# Side-chain swaps in a nanobody against a Streptomyces sigma-70 subunit

The target is RNA polymerase subunit sigma-70 from an unclassified Streptomyces, possibly a single domain of it.

Target sequence: MATGDDDGLLAVLDPDVMARSGAAVTTGAAAVARGASSYAHLAAAARPALVDGATGLVVLVDGRVERALAFTFVGGGRIALIDVTSDPGRLSQLNVTLPWFRN

Starting nanobody, numbered sequentially along the chain: QVQLQESGGGLVQAGSSLRLACAATGSIKNINEMGWYRQAPGKQRGMVAIINSVGDTKYADSVKGRFTISRDNAKNTVYLQMNSLKPEDTATYYCHALKLGYGRGSKGSQDYWGQGTQVTVSS

Folding the sequences together gives this model.
């Protein structure tokens, strides 16, 4: 992510946003934004996607979904919940919808 | 793991229409693209029409305006409506599906093919 991406992410997160990854939960926009910054190296592989019908992102490497984020929104279009899936068994159970990703 | 079954081929006269169907069964979760390719004797298999999971389509120039691809997600089936058929459309038509891979250690995306259905267009 470019310099200042934390400020942009804070603008779209609800102040009480939760990010869930398995049993781990991070609460609050600042804490969620700091956690997201540690994954900035994956931004080039991130693709918009529907994840079980929800607006989200996937990290796609050589046609493999290696991480999926599903967003839940509250009023005003702010993100209130981010469900993160990275376990291969759980990933294989998701329905992921992408536009063209090969060619 | 994914089985693709084509139907609807046959022998028709030039100017006629045919509708091909391809039903996908098995491990069909996260098939992200389906479509039709064709191969005439002595030629390489070529794309005819493809549709992705968001409904966008692509067509070979030779079939634009005559062929229409569509998808019924409830039935996991894609269709190819072929109008104004010409002798040069004669080929074996193969259904194709592109499935995403999952997690590190798996294969990447996987291609699946049907056994093909013959379309023969006489002049």
């Amino acid at each position: 992510m470019a310099t200042g991406d934390d400020d942009g992410l804070l603008a779209v997160l609800d102040p009480d946003v939760m990010a869930r990854s398995g049993a781990a939960v991070t609460t609050g926009a600042a804490a969620v934004a700091r956690g997201a910054s540690s994954y900035a190296h994956l931004a080039a592989a991130a693709r918009p996607a529907l994840v079980d019908g929800a607006t989200g992102l996937v990290v796609l490497v050589d046609g493999r979904v290696e991480r999926a984020l599903a967003f839940t929104f509250v009023g005003g279009g702010r993100i209130a919940l981010i469900d993160v899936t990275s376990d291969p068994g759980r990933l294989s159970q998701l329905n992921v919808t992408l536009p063209w990703f090969r060619n | 793991q994914v089985q693709l079954q084509e139907s609807g081929g046959g022998l028709v006269q030039a100017g006629s229409s045919l509708r091909l169907a391809c039903a996908a069964t098995g491990s069909i979760k996260n098939i992200n693209e389906m479509g039709w390719y064709r191969q005439a004797p002595g030629k390489q298999r070529g794309m005819v029409a493809i549709i992705n999971s968001v409904g966008d389509t692509k067509y070979a120039d030779s079939v634009k305006g005559r062929f229409t691809i569509s998808r019924d997600n409830a039935k996991n089936t894609v269709y190819l409506q072929m109008n104004s058929l010409k002798p040069e459309d004669t080929a074996t038509y193969y259904c194709h599906a592109l499935k995403l891979g999952y997690g590190r250690g798996s294969k990447g995306s996987q291609d699946y093919w049907g056994q093909g259905t013959q379309v023969t267009v006489s002049s």

All structures and outcomes here come from computed predictions of the interface, and no affinity has been measured.

## CDR1 and CDR3 at the target's loop and strand

Step 1. E33Q against the starting design: predicted binding favors the variant. In CDR1, the binder's E33 rests against target W100, whereas Q33 lies against target F101 and hydrogen-bonds to the backbone of target R102. An amide can donate hydrogen bonds as well as accept them, which probably suits this loop better than a carboxylate does. Nearby, binder I50 reaches target F101 and binder N52 bonds to the backbone of target W100, while K29 and N30 rearrange or lose contacts around target Q93 and L94. The variant becomes the running best.

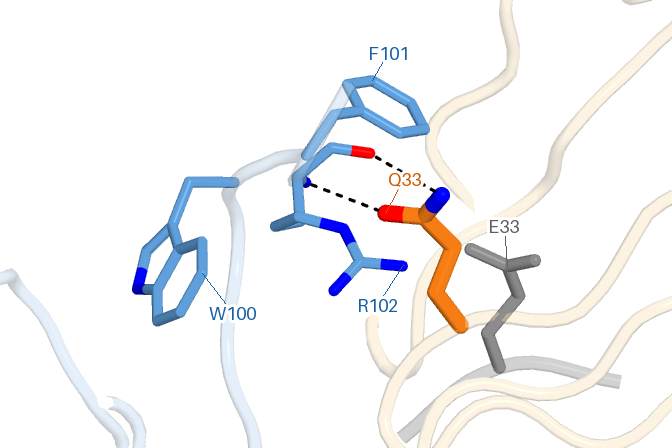
E33Q beside target W100, F101 and R102, with the old side chain in gray, the new one in orange and target residues in blue. These views use one predicted model apiece and draw its polar contacts as dashes; the description keeps to bonds found in a majority of the models.

Step 2. In the G103F variant, the predicted interaction with the target is greatly weakened. The binder's G103, in CDR3, makes a backbone-to-backbone hydrogen bond with V65 on a target strand. With phenylalanine there, no reliable bound arrangement emerges, so the contacts cannot show what goes wrong in this background. The swap is not kept.

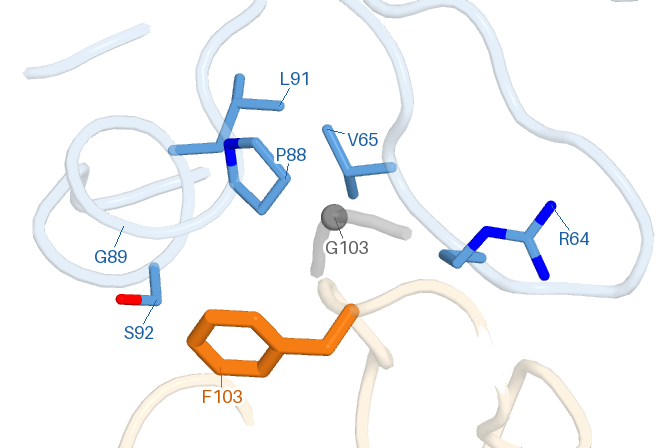
G103F with target R64, V65, P88, G89, L91 and S92.

Step 3. With L98F, modelled binding rises. Leucine and phenylalanine at this CDR3 position both lie against target R102, but a flat ring plausibly offers the arginine a broader surface. Binder N32 also gains a hydrogen bond to the backbone of target V96, and binder L100 and Y102 settle against target V65 and S92, respectively. Contacts from binder L100 to target W100 and from binder S109 to target G63 disappear. The running best is now E33Q+L98F.

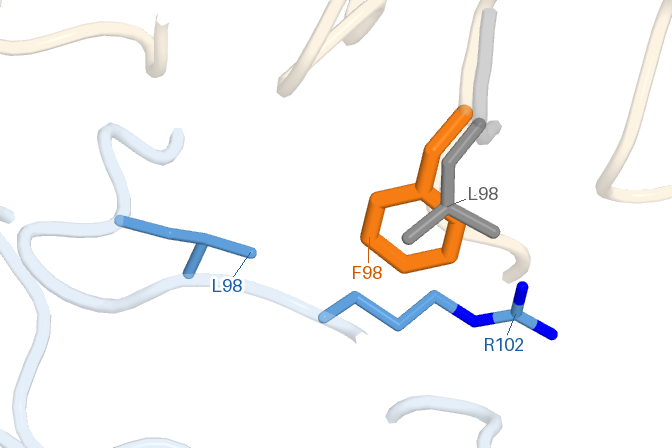
The binder's L98F swap with target L98 and R102.

Step 4. The predicted effect of S106L is strongly unfavorable for binding. The binder's S106, in CDR3, hydrogen-bonds to target R64, and the leucine variant cannot be placed on the target with confidence. Leucine removes the hydroxyl and adds nonpolar bulk beside a charged group, and either change could be responsible. Serine stays.

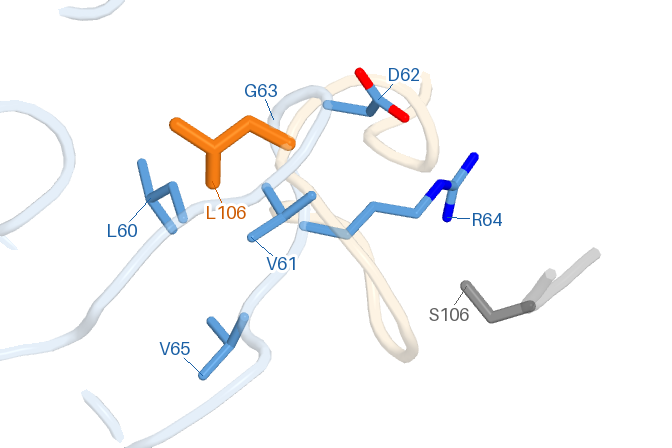
S106L laid onto the earlier design's pose, with target residues L60 through V65.

Step 5. Q33F versus the running best: a large advantage in predicted binding to the running best. Binder Q33 touches target F101 and bonds to the backbone of target R102, while the F33 variant yields no dependable complex. Although an aromatic neighbor might seem to invite a ring, this site appears to prefer a slender, neutral side chain that can hydrogen-bond. Q33 is retained.

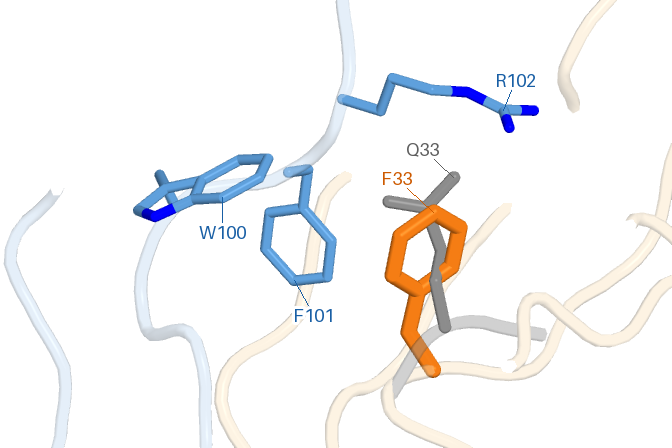
Q33F with target W100, F101 and R102.

## CDR2 and CDR3 around target F101, R102 and R64

Step 6. In the T57L variant, the predicted interaction is essentially preserved. Threonine at this CDR2 position only grazes target F101, and leucine does no more. Binder Q33 picks up some contact with target R102, to no clear benefit. Position 57 seems too peripheral for the extra hydrophobic surface to matter, and the running best is unchanged.

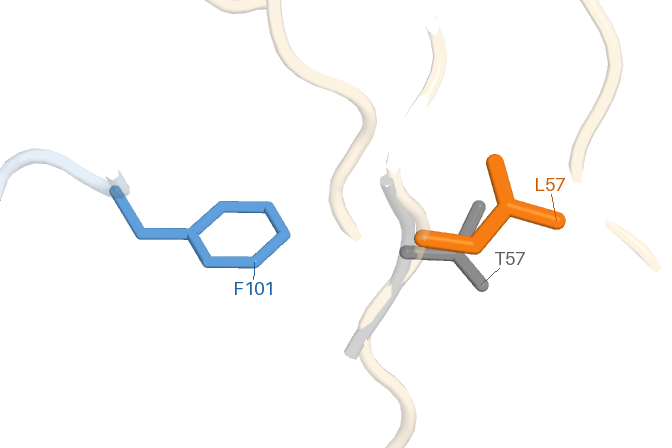
T57L with target F101.

Step 7. With D111Y, modelled binding drops sharply. The binder's D111, in CDR3, forms a salt bridge with target R102, and the tyrosine variant has no trustworthy placement on the target. Loss of the negative charge is a likely cause, although this swap alone cannot separate it from the added bulk. Aspartate stays.

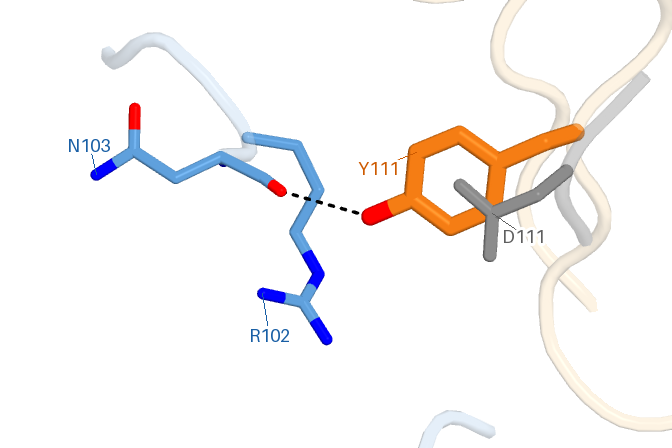
D111Y with target R102 and N103.

Step 8. The computed effect of G101Y is unfavorable for binding. Tyrosine keeps the backbone hydrogen bond that this CDR3 glycine makes with target V65, and it adds contact with target R64. However, binder S106 loses its hydrogen bond to that arginine and binder Q110 shifts from target R64 to G63, while Q33 gains contact with target R102. The large ring may displace the arginine's existing partners, costing more than it contributes. The swap is dropped.

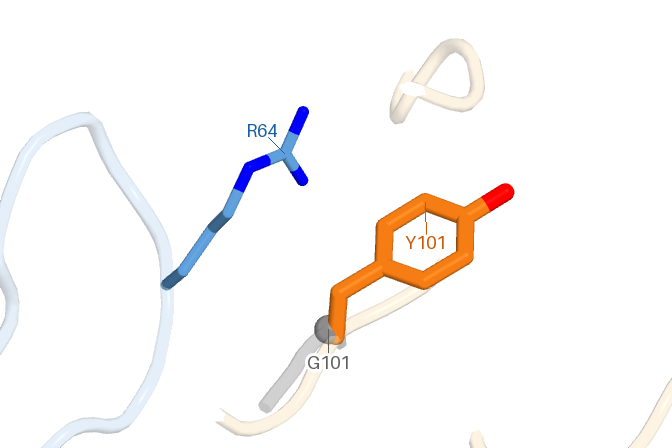
The binder's G101Y swap with target R64.

Step 9. F98Q against the running best: predicted binding heavily favors the running best. Glutamine still lies against target R102, but several surrounding contacts go: binder N32 to the target V96 backbone, binder L100 to target V65, and binder S106 to target R64. New contacts with target G63 and T97 do not compensate. Given that phenylalanine also outperforms leucine, the position seems to need a broad nonpolar face, and simply reaching the arginine is not enough. F98 remains.

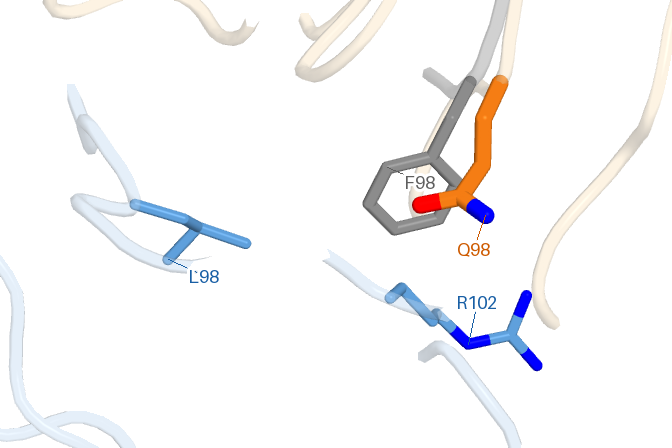
The binder's F98Q swap with target L98 and R102.

Step 10. In the I50Y variant, the modelled interaction is about as strong as before. Both side chains at this CDR2 position lean on target F101. Binder K29 gains contacts with target Q93 and N95, while binder N52 loses its bond to the target W100 backbone. Either an aliphatic or an aromatic partner apparently serves for F101, and the running best keeps I50.

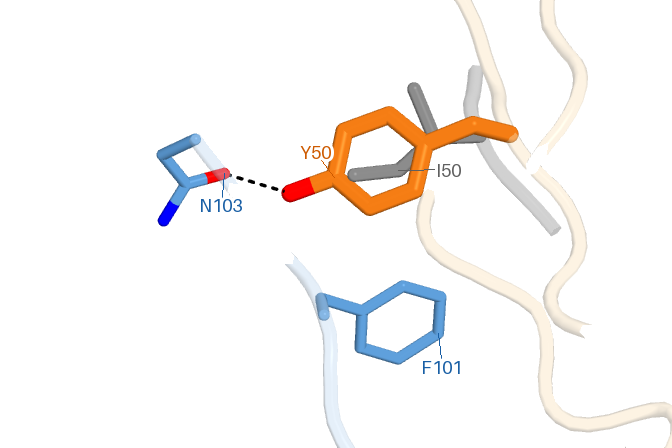
I50Y with target F101 and N103.

Step 11. With D111G, predicted binding falls steeply. The salt bridge to target R102 is gone, and glycine makes no lasting contact in its place. Binder S106 and G108 also lose hydrogen bonds to target R64, and binder S109 replaces Q110 in bonding to the target G63 backbone. Since a tiny replacement and a bulky one both fare badly, the carboxylate itself probably matters, perhaps also by holding CDR3 in position. D111 is retained.

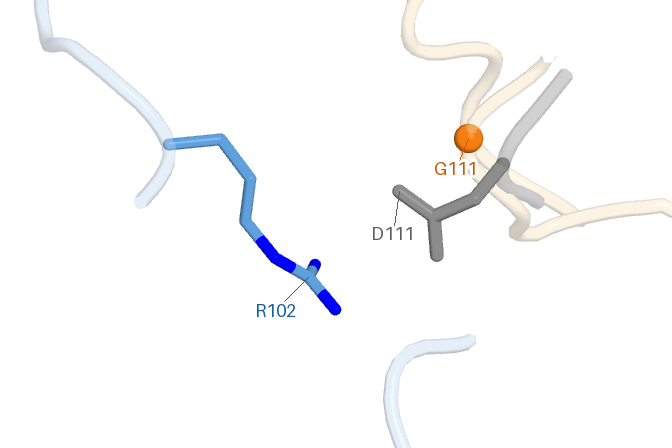
D111G with target R102.

## The surface around target V96

Step 12. The expected effect of N32R on binding is markedly unfavorable. The binder's N32, in CDR1, hydrogen-bonds to the backbone of target V96 and rests on target L98. The arginine variant gives no credible bound structure. A long, charged side chain may be hard to accommodate so close to the backbone and a leucine, and the swap is discarded.

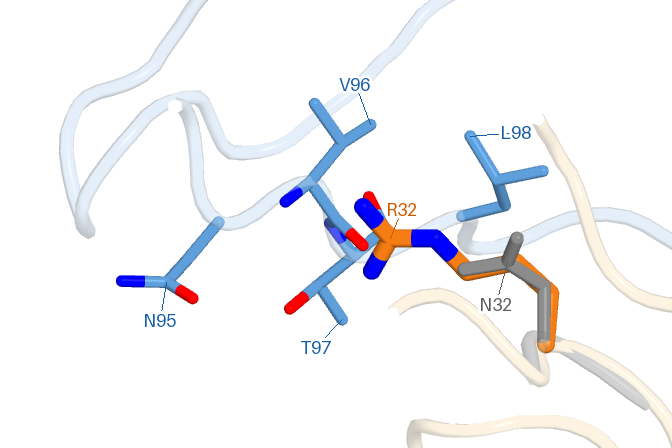
N32R laid onto the earlier design's pose, with target N95, V96, T97 and L98.

Step 13. Y102F versus the running best: the advantage in predicted binding goes to the running best. Both rings at this CDR3 position contact target V65, L91, S92 and V96, so the direct contacts do not explain why the hydroxyl helps. Elsewhere, binder Q33 leaves target F101 and binder N52 loses its bond to target W100, while binder K29, N32 and L100 gain contacts along the same target loop. Tyrosine stays.

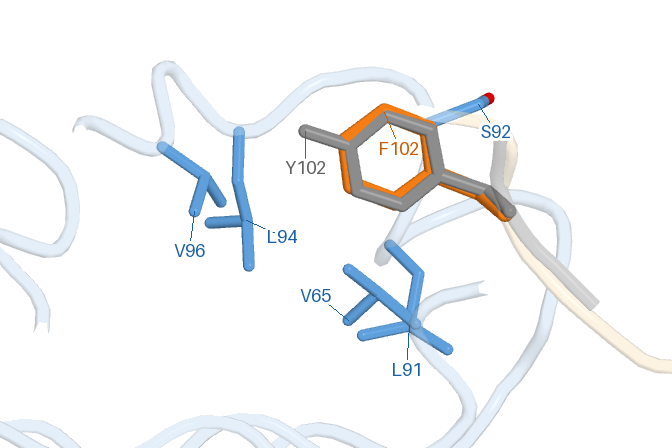
The binder's Y102F swap with target V65, L91, S92, L94 and V96.

Step 14. In the N32Q variant, the predicted interaction is strengthened. Glutamine retains asparagine's hydrogen bond to the target V96 backbone and its contact with target L98, and it now bonds to the L98 backbone as well. The extra methylene plausibly lets the amide span the two residues. Binder L100 also comes into contact with target V96. The running best becomes N32Q+E33Q+L98F.

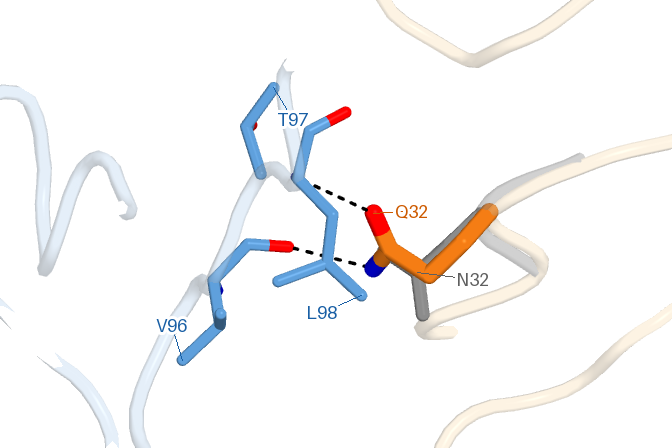
N32Q with target V96, T97 and L98.

## The target's V65 strand and L98 backbone

Step 15. With G103F, now made in this newer background, modelled binding rises. The backbone hydrogen bond to target V65 survives, and the ring spreads over target V61, R64 and E66, a surface that glycine has no side chain to cover. Binder R104 gains contact with target P88, while binder Y102 leaves target V96 and S106 releases target R64.

The same swap is strongly unfavorable in step 2, before L98F and N32Q are present. One or both may steady the complex enough for the ring to find its place, but the steps do not distinguish between them. F103 joins the running best.

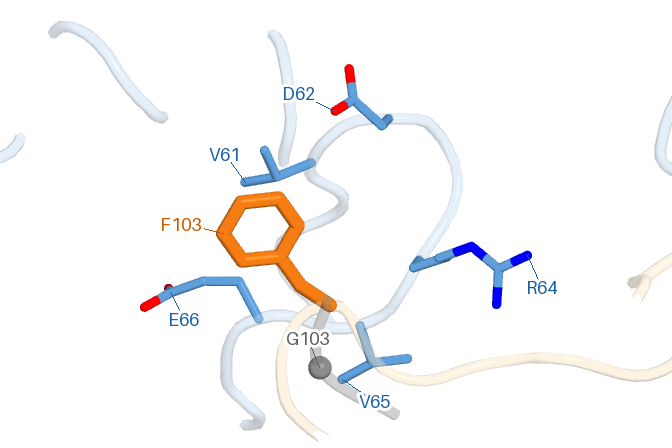
G103F with target V61, D62, R64, V65 and E66.

Step 16. The predicted effect of Q32E is unfavorable for binding. Glutamate has nearly the shape of glutamine and keeps both the contact with target L98 and the bond to its backbone, but the bond to the target V96 backbone is lost. A carboxylate cannot donate a hydrogen bond, which probably accounts for the difference. Q32 is kept.

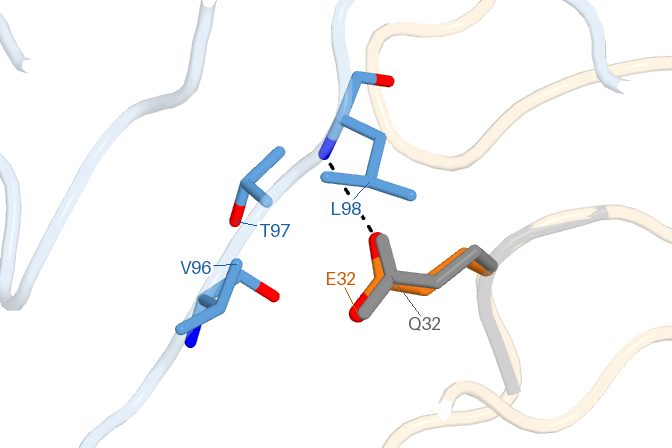
Q32E with target V96, T97 and L98.

Step 17. Q32I against the running best: predicted binding favors the running best by a wide margin. Where glutamine bonds to the backbone of target V96 and L98, isoleucine has no polar group to offer, and the variant finds no convincing position on the target. Hydrophobic contact with target L98 seems unable to substitute for those bonds. The swap is not adopted.

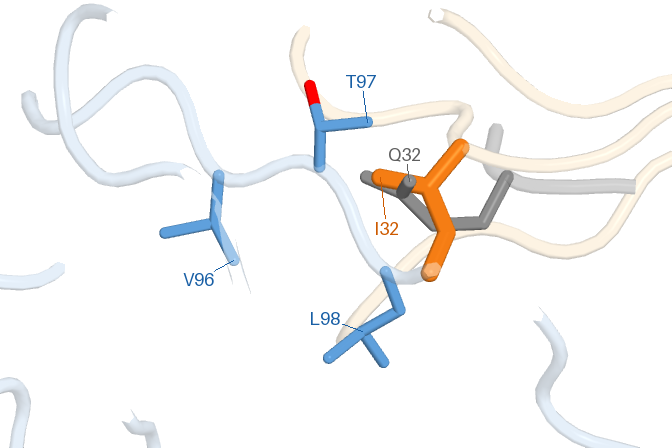
Q32I with target V96, T97 and L98.

Step 18. In the Q32N variant, the modelled interaction is weakened. Asparagine still bonds to the target V96 backbone and touches target L98, but it no longer bonds to the L98 backbone. Binder N30 gains backbone bonds to target L94 and V96, and binder K29 switches from target L94 to Q93, without making up the loss. This reversal of step 14 supports the inference that the amide needs glutamine's reach, and Q32 stays.

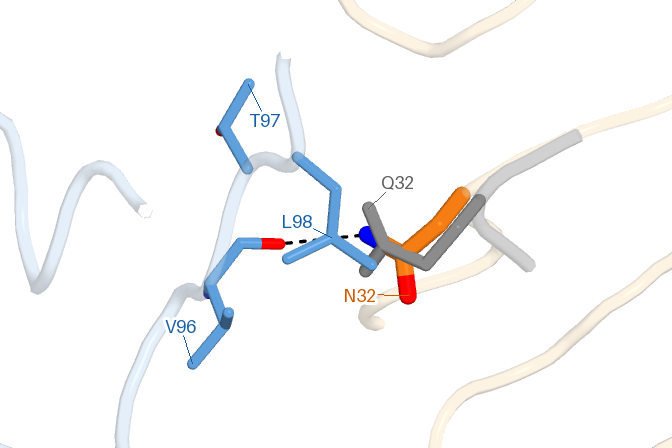
Q32N with target V96, T97 and L98.

Step 19. With G101A, predicted binding holds steady. Alanine preserves the backbone hydrogen bond with target V65 and adds contact with target R64, leaving the other contacts as they are. Taken with G101Y, this suggests room for a methyl group but a penalty for a large ring. The running best keeps glycine.

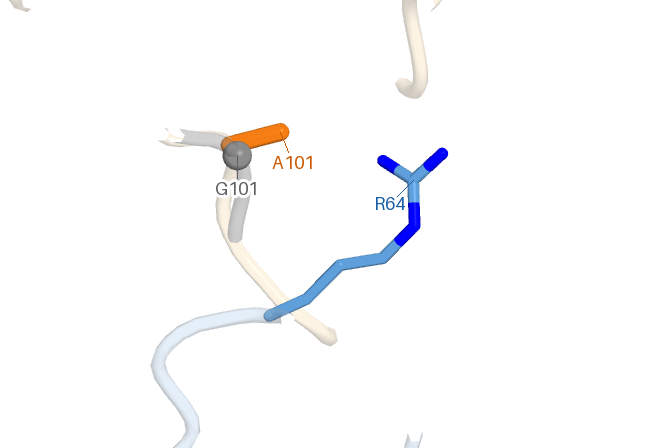
The binder's G101A swap with target R64.

## The whole interface

The best design overall is N32Q+E33Q+L98F+G103F. Its complex is modelled with confidence, and it is predicted to bind far better than the starting nanobody.

Final sequence: QVQLQESGGGLVQAGSSLRLACAATGSIKNIQQMGWYRQAPGKQRGMVAIINSVGDTKYADSVKGRFTISRDNAKNTVYLQMNSLKPEDTATYYCHAFKLGYFRGSKGSQDYWGQGTQVTVSS

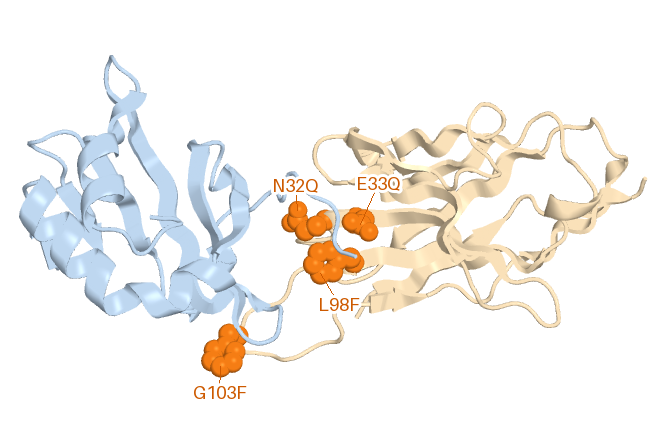
The whole final complex, with the target in pale blue, the binder in pale orange and the side chains that differ from the start as orange spheres.

Along the target loop from V96 to R102, the predictions favor neutral amides that bond to the backbone. Glutamine at binder position 32 spans target V96 and L98, and glutamine at 33 reaches the backbone of target R102. Glutamate does less well at both. Asparagine appears too short at 32, and arginine or isoleucine there, like phenylalanine at 33, is strongly disfavored.

For the side chain of target R102, the predictions favor an aromatic face at binder position 98 together with the salt bridge from D111. A polar glutamine at 98 and the loss of that aspartate are both changes to avoid.

At the target's strand, the favored CDR3 pairs its backbone with V65 through binder positions 101 and 103. Position 101 is best kept small, while phenylalanine at 103 covers target V61, R64 and E66, a benefit seen only with Q32 and F98 in place. Binder L100 lies against target V65, V96 and L98, and tyrosine is preferred to phenylalanine at binder position 102, beside target L91 and S92. Leucine at 106 is disfavored where tested, although the final design does without the serine's hydrogen bond. In CDR2, which borders target F101, the larger side chains tried at 50 and 57 bring no clear predicted gain.